The target is a bacterial adenosylcobinamide kinase, an enzyme of vitamin B12 synthesis. Its site combines helical surfaces with neighboring loops, and the binder is a nanobody.

Target sequence: MKKIVLVTGGARSGKSSFALDSASKSTGRKYFIATAEGYDEEMKQRIENHKKERSHHWITIEEPVDIGKALAEIDRPDTVAVLDCLTLWVSNLMREDTETSSLERSFKEFLQVLRQLKSLNIYIVTNEVGMGIVPENPLARIYRDMLGRLNQAVAELSDEVYLMISGIALKVK

Starting nanobody: QVQLVESGGGLVQPGRSLRLSCAASGYTSDIYIMAWYRQAPGKQRELVASILIGGATYYADSVKGRFTISRDNGKNTVYLQMNSLKPEDTAVYYCNVNPPDYWGQGTQVTVSS

Numbering runs sequentially along each chain rather than following an antibody scheme. Every structure, and every gain or loss in binding, is a computational estimate rather than a measurement. Each variant edits the reference, the best design so far, and is compared with it.

## The glycine pair

Problem: In the binder's CDR2, Gly54 hydrogen-bonds through its backbone to target Ser91, and Gly55 grazes target Arg95. What do G54N and G55T do?

Solution: Predicted affinity falls sharply. Asn54 hydrogen-bonds to target Ser91 and Asn92, but Thr55 finds no steady partner, and binder Ala56 loses target Met94. Replacing both glycines may strain the turn.

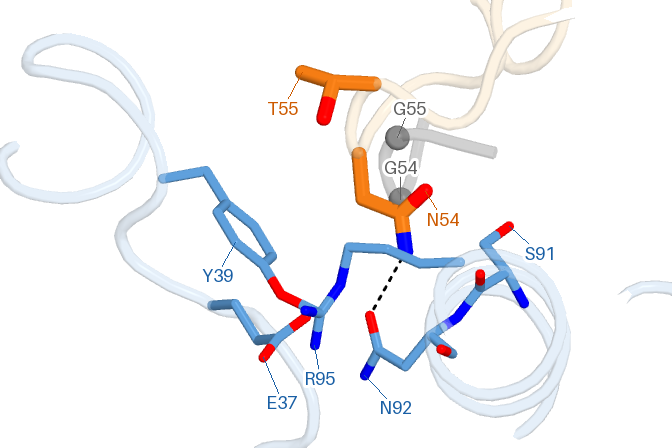
G54N and G55T near target Ser91, Asn92 and Arg95, with old side chains gray, new ones orange and target residues blue. Throughout, dashed lines are the polar contacts of just the one model drawn; the text counts only contacts that most of the models share.

## Two tryptophans

Problem: Binder Gly54 bonds to target Ser91, while Asn98 in CDR3 rests against target Pro135. How do G54W and N98W fare?

Solution: They are predicted to weaken binding greatly. Trp54 trades Ser91 for target Glu37 and Arg95, and Trp98 adds target Ala140 and Arg144. Contacts shift elsewhere too, suggesting that the bulky rings displace the binder.

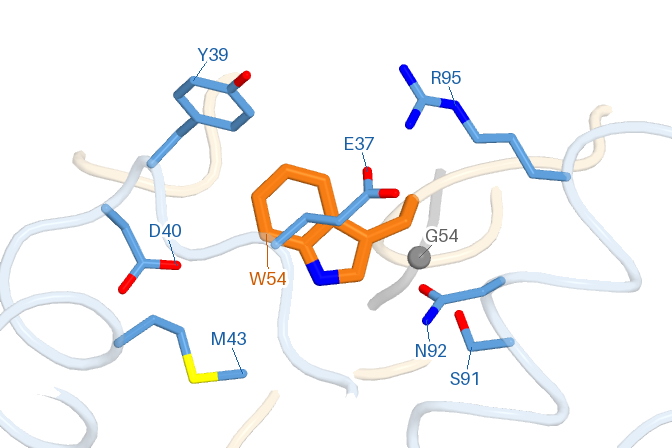
G54W beside target Glu37, Ser91 and Arg95.

## Aliphatic edits in CDR2

Problem: Binder Ile53 touches target Tyr39 and Leu88, and Ala56 touches target Met94. What follows from I53M and A56V?

Solution: Predicted affinity drops steeply. Met53 keeps only Leu88, while Val56 adds target Arg95 and Leu139. Methionine's flexibility or valine's extra width could be responsible.

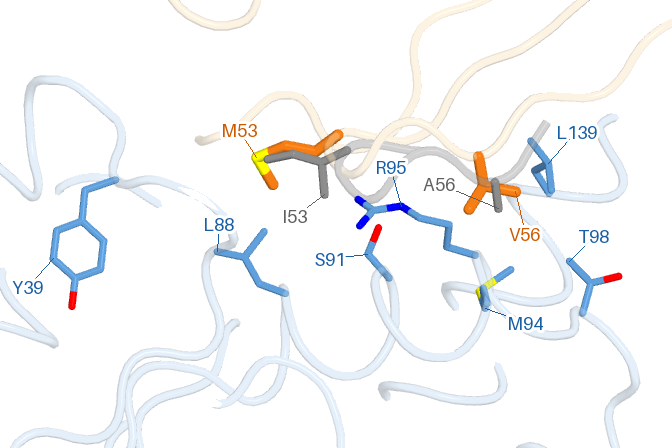
A56V and I53M among target Tyr39, Leu88, Met94 and Leu139.

## Positions 29 and 53

Problem: Ser29 in the binder's CDR1 meets target Ala11 and Arg12, and Ile53 meets target Tyr39 and Leu88. What about S29F with I53V?

Solution: The pair is predicted to impair binding. Phe29 gains no new partners, Val53 loses Tyr39, and binder Ile33 loses target Tyr143. Looser hydrophobic packing may be the cost.

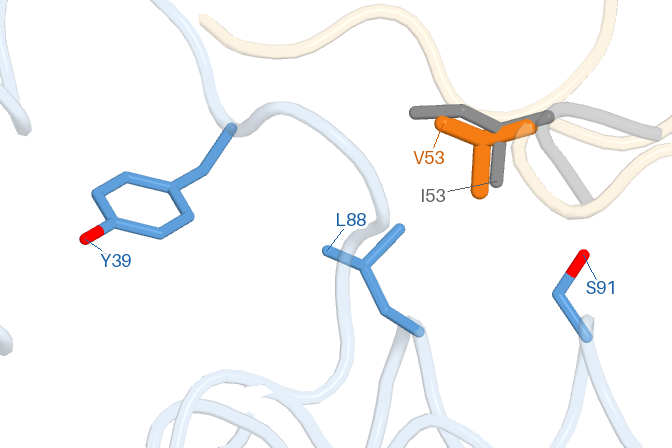
I53V near target Tyr39, Leu88 and Ser91.

## Moving a leucine

Problem: Binder Leu52 in CDR2 lies against target Met94, Leu139 and Tyr143, while Thr57 only brushes Leu139. What happens with L52A and T57L?

Solution: Predicted binding weakens drastically, and the binder cannot be placed reliably. Alanine probably leaves a gap in this hydrophobic patch that a leucine at 57 cannot fill.

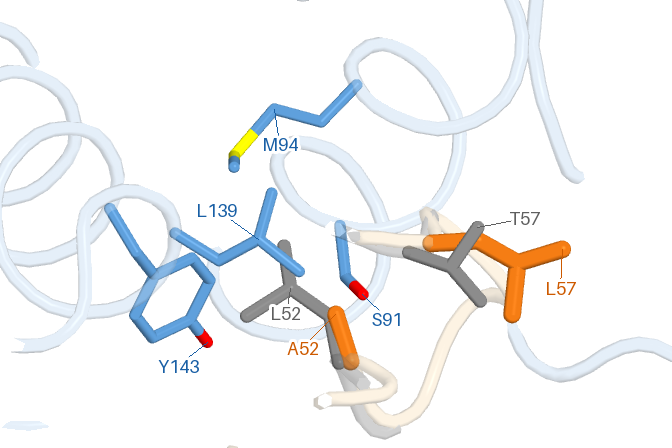
L52A facing target Met94, Leu139 and Tyr143.

## Positions 33 and 56

Problem: Binder Ile33 in CDR1 contacts target Ala140 and Tyr143, and Ala56 contacts target Met94. How does the interface take I33Q and A56L?

Solution: Predicted affinity falls a long way, with no dependable model of the complex. A polar amide may suit Ile33's nonpolar partners poorly, and Leu56 may add crowding.

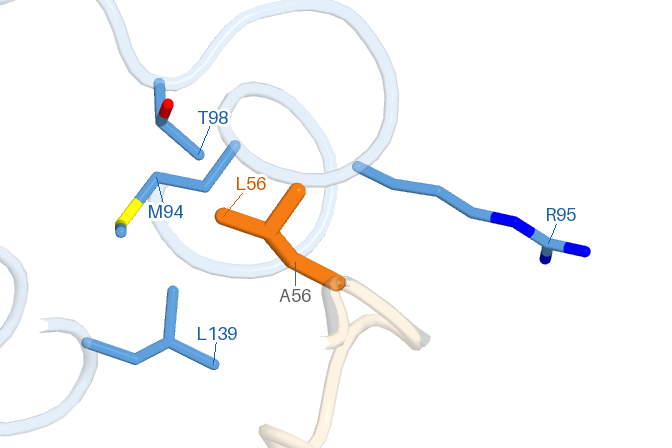
A56L overlaid on the reference pose, near target Met94, Arg95 and Leu139.

## A glutamate and a proline

Problem: Binder Asp30 in CDR1 sits near the like charge of target Glu42, and Leu52 covers target Met94, Leu139 and Tyr143. What do D30E and L52P bring?

Solution: They are predicted to impair binding severely, and the pose is uncertain. Glutamate keeps the negative charge, while proline likely sacrifices leucine's reach and distorts the backbone.

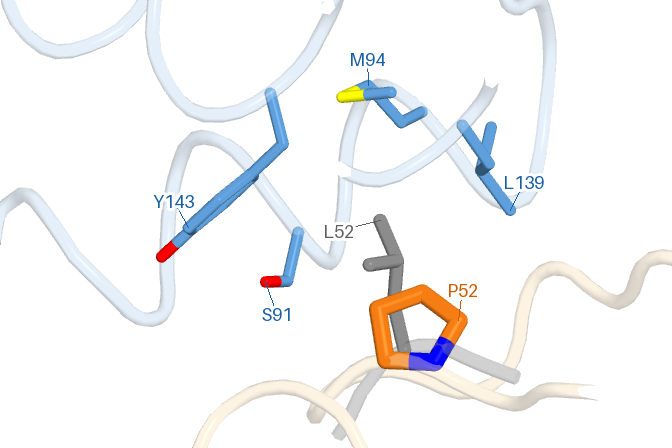
L52P beside target Met94, Leu139 and Tyr143.

## Serine and leucine in CDR2

Problem: Binder Gly54 offers its backbone to target Ser91, and Ala56 adjoins target Met94. What is the effect of G54S with A56L?

Solution: Predicted affinity falls. Ser54 adds hydrogen bonds to target Ser91 and Arg95, and Leu56 reaches target Arg95 and Leu139. Binder Leu52, however, loses target Tyr143, perhaps because the larger Leu56 props the loop away.

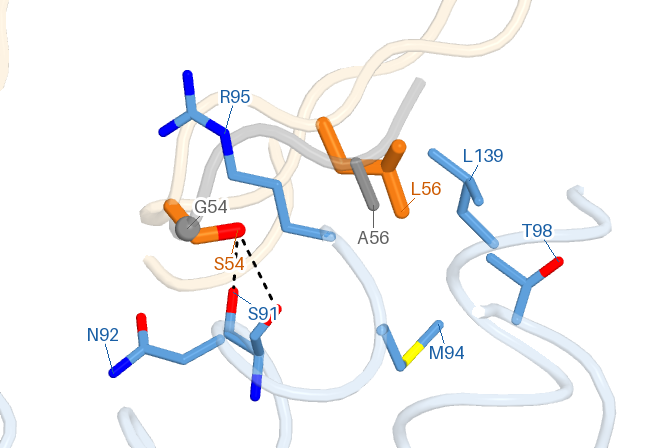
G54S and A56L near target Ser91, Met94, Arg95 and Leu139.

## Positions 28 and 54

Problem: Binder Thr28 in CDR1 skims target Arg12, and Gly54 bonds to target Ser91. What if G54S accompanies T28E?

Solution: This variant is predicted to improve binding and becomes the reference, carrying both edits forward. Glu28 settles against the oppositely charged Arg12. Ser54 hydrogen-bonds to the side chain and backbone of Ser91, and its own backbone bonds to target Arg95. A small hydroxyl seems to suit this polar spot. The contrast with the previous variant points to a cost from Leu56, a benefit from Glu28, or both.

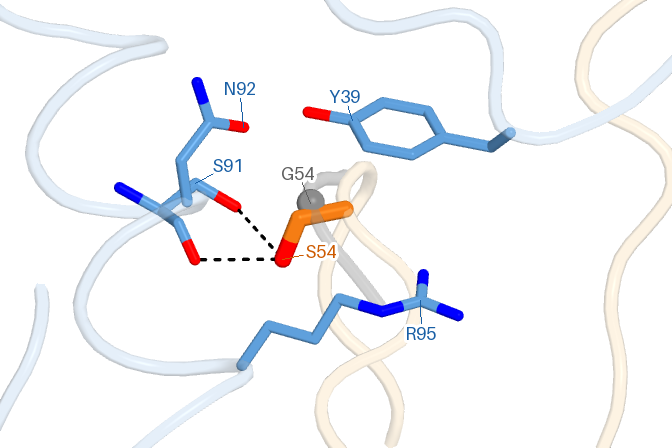
G54S among target Tyr39, Ser91, Asn92 and Arg95.

## An aspartate and a tyrosine

Problem: Binder Glu28 leans on target Arg12, and Ile53 now touches only target Leu88. How do E28D and I53Y compare?

Solution: They are predicted to weaken binding, although Asp28 forms a salt bridge with Arg12. Tyr53 still reaches only Leu88, and binder Asp30 comes near target Asp40. That repulsion, or an awkward ring, may outweigh the bridge.

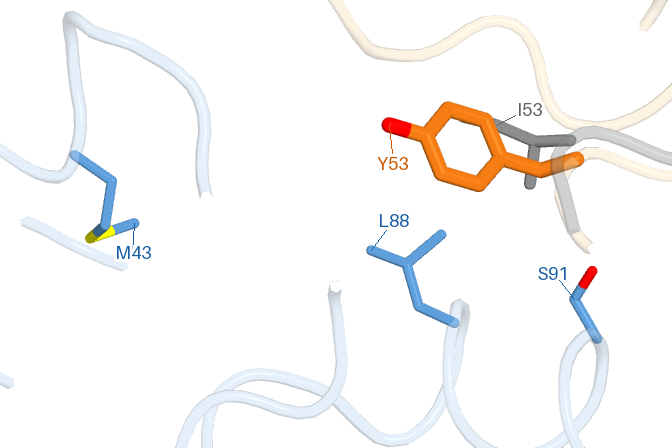
I53Y near target Met43, Leu88 and Ser91.

## Rings at 52 and 99

Problem: Binder Leu52 nestles among target Ser91, Met94, Leu139 and Tyr143, while Pro99 in CDR3 grazes target Val129. What comes of L52Y and P99F?

Solution: Predicted affinity plunges, and no trustworthy pose emerges. Tyrosine may be too large for leucine's niche, though Phe99 could also interfere.

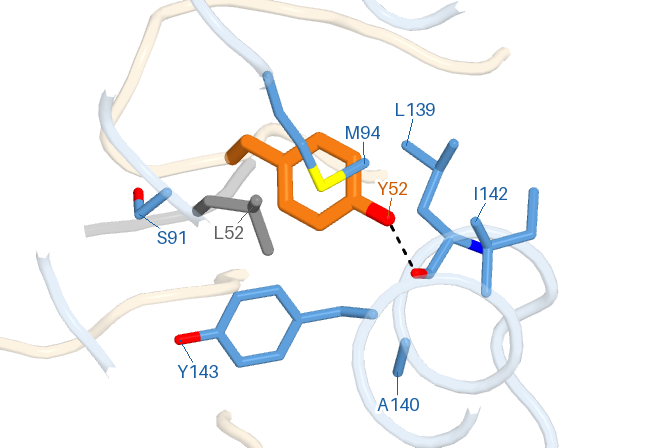
L52Y among target Ser91, Met94, Leu139 and Tyr143.

## Rings at 30 and 53

Problem: In this reference, binder Asp30 forms a salt bridge with target Arg46, and Ile53 contacts target Leu88. What do D30W and I53F do?

Solution: Predicted binding weakens. Trp30 gives up the bridge and lies against target Asp40, Phe53 gains no partner, and binder Leu52 loses target Ser91. The rings apparently do not repay the lost charge pair.

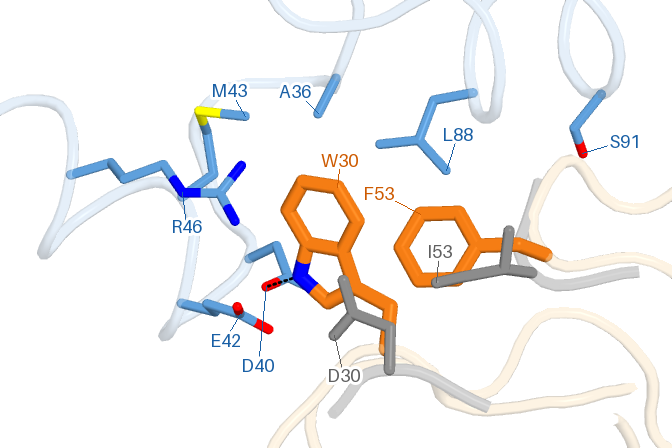
D30W and I53F near target Asp40, Arg46 and Leu88.

## Positions 32 and 56

Problem: Binder Tyr32 in CDR1 touches target Thr87 and Tyr143 and hydrogen-bonds to target Asn127. Ala56 touches target Arg95. How do Y32E and A56F fare?

Solution: They are predicted to impair binding heavily, leaving the binder's placement unresolved. Glutamate probably puts a charge where a ring is needed, and Phe56 may crowd its neighbors.

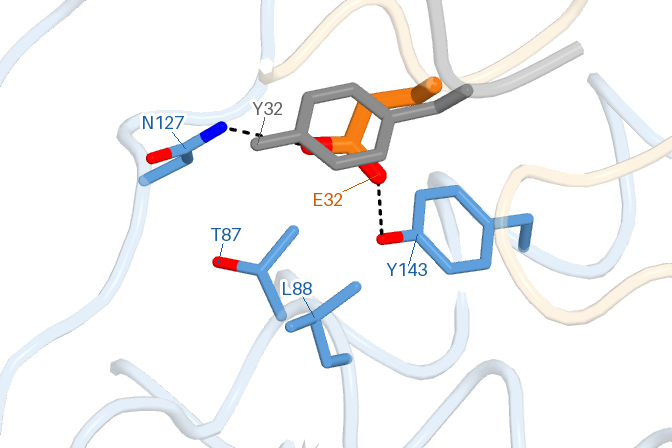
Y32E facing target Thr87, Leu88, Asn127 and Tyr143.

## Rings at 56 and 99

Problem: Binder Ala56 sits against target Arg95, and Pro99 brushes target Val129. What happens with A56W and P99F?

Solution: Predicted affinity falls sharply. Trp56 spreads over target Met94, Arg95, Glu96 and Leu139, and Phe99 adds target Pro135, Ala140 and Arg144. Yet binder Leu52 and Tyr58 both lose Leu139, so the new contacts seem to displace better ones.

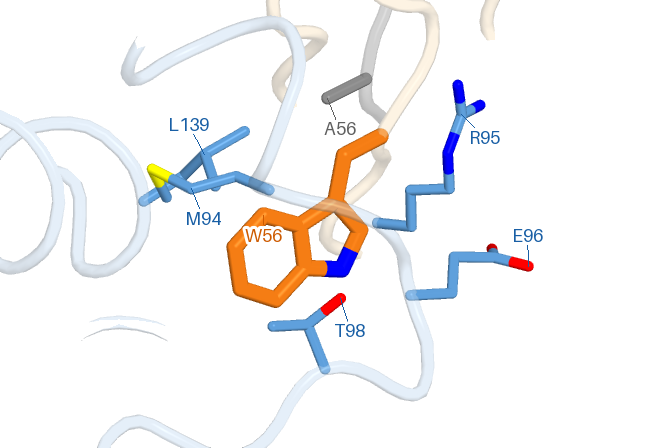
A56W beside target Met94, Arg95, Glu96 and Leu139.

## A methylene added, a methylene removed

Problem: Binder Asp30 pairs with target Arg46, and Leu52 spans target Ser91, Met94, Leu139 and Tyr143. What do the conservative edits D30E and L52V do?

Solution: They are predicted to weaken binding greatly. Glu30 loses the salt bridge, and Val52 loses Met94 and Tyr143. Side-chain length appears to matter even when the chemistry is preserved.

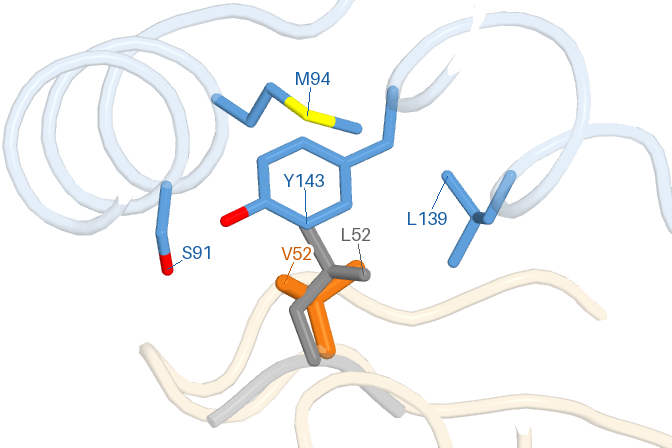
L52V near target Ser91, Met94, Leu139 and Tyr143.

## Neighbors in CDR3

Problem: Binder Asn98 now only skims target Pro135, Ala140 and Arg144, and Pro99 skims target Val129. What follows from N98T and P99G?

Solution: Predicted affinity rises, and both edits pass into the new reference. Thr98 meets target Val134, and Gly99 lightly touches target Gly130. In the binder's framework, Tyr37 and Trp103 close onto Pro135, with Tyr37 hydrogen-bonding to its backbone. A smaller, more flexible CDR3 may let this target loop approach, though neither edit is tested alone.

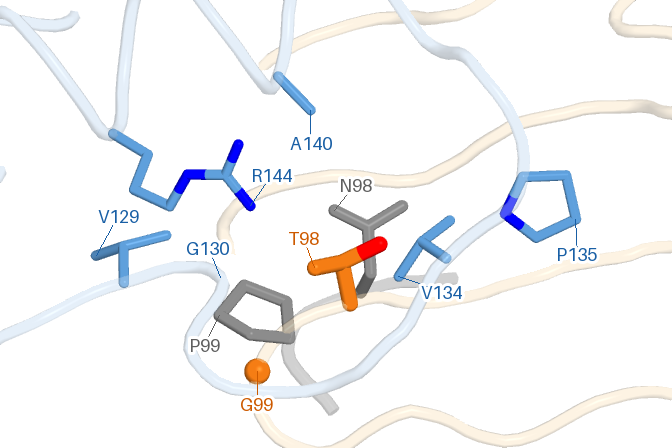
N98T and P99G near target Val129, Gly130, Val134 and Pro135.

## Two arginines

Problem: Binder Ser50 in CDR2 hydrogen-bonds to target Asn137, and Thr57 grazes target Leu139. What is the effect of S50R and T57R?

Solution: Predicted affinity drops steeply, and the complex cannot be modelled with confidence. Long, charged side chains probably fit poorly here, especially in place of serine's short hydrogen bond.

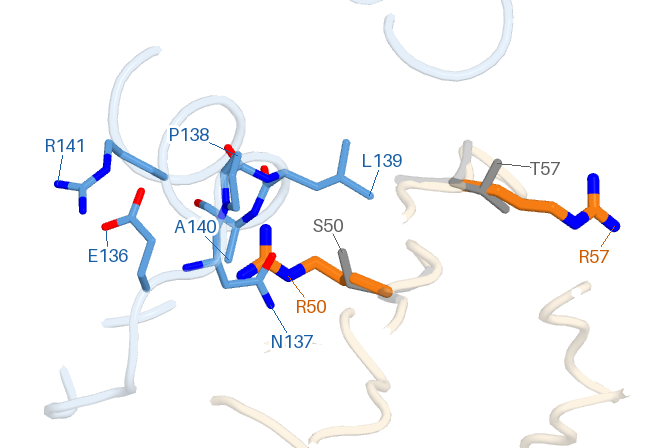
S50R and T57R overlaid on the reference pose, near target Asn137, Pro138 and Leu139.

## The resulting design

The best design by predicted binding carries T28E, G54S, N98T and P99G.

Final nanobody: QVQLVESGGGLVQPGRSLRLSCAASGYESDIYIMAWYRQAPGKQRELVASILISGATYYADSVKGRFTISRDNGKNTVYLQMNSLKPEDTAVYYCNVTGPDYWGQGTQVTVSS

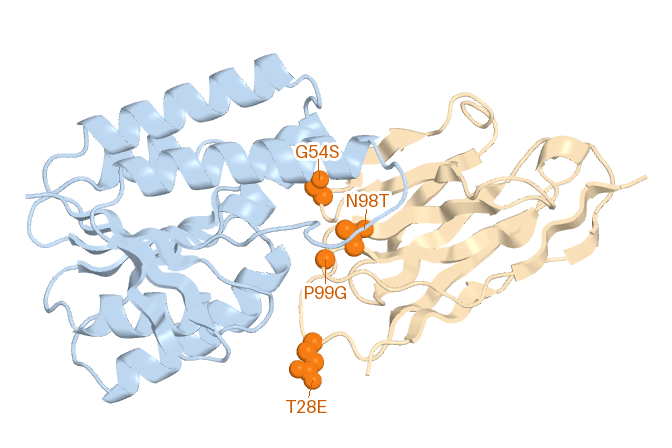
The whole final complex, with the target pale blue, the binder pale orange and side chains that differ from the start as orange spheres.

## What this target wants

Because the edits come in pairs, preferences at single positions are inferences. The predictions favor keeping the binder's hydrophobic core: Leu52 against target Met94, Leu139 and Tyr143, with Tyr32 and Ile33 also on Tyr143, Ile53 on target Leu88, and Tyr58 on target Pro138 and Leu139.

Around that core, they favor small polar side chains, with Ser50 bonding to target Asn137 and Ser54 to target Ser91. Glu28 supplies a negative charge, forming a salt bridge with target Arg12 in the final model. A compact CDR3 with Thr98 and Gly99 appears to leave room for the framework to meet target Pro135.

The predictions disfavor replacing Leu52 or Ile53, enlarging Ala56, putting bulky rings at 54, 98 or 99, and introducing charge at 32 or 50. Extra contacts often accompany weaker predicted binding, so what this site seems to reward is a close fit that leaves the core undisturbed.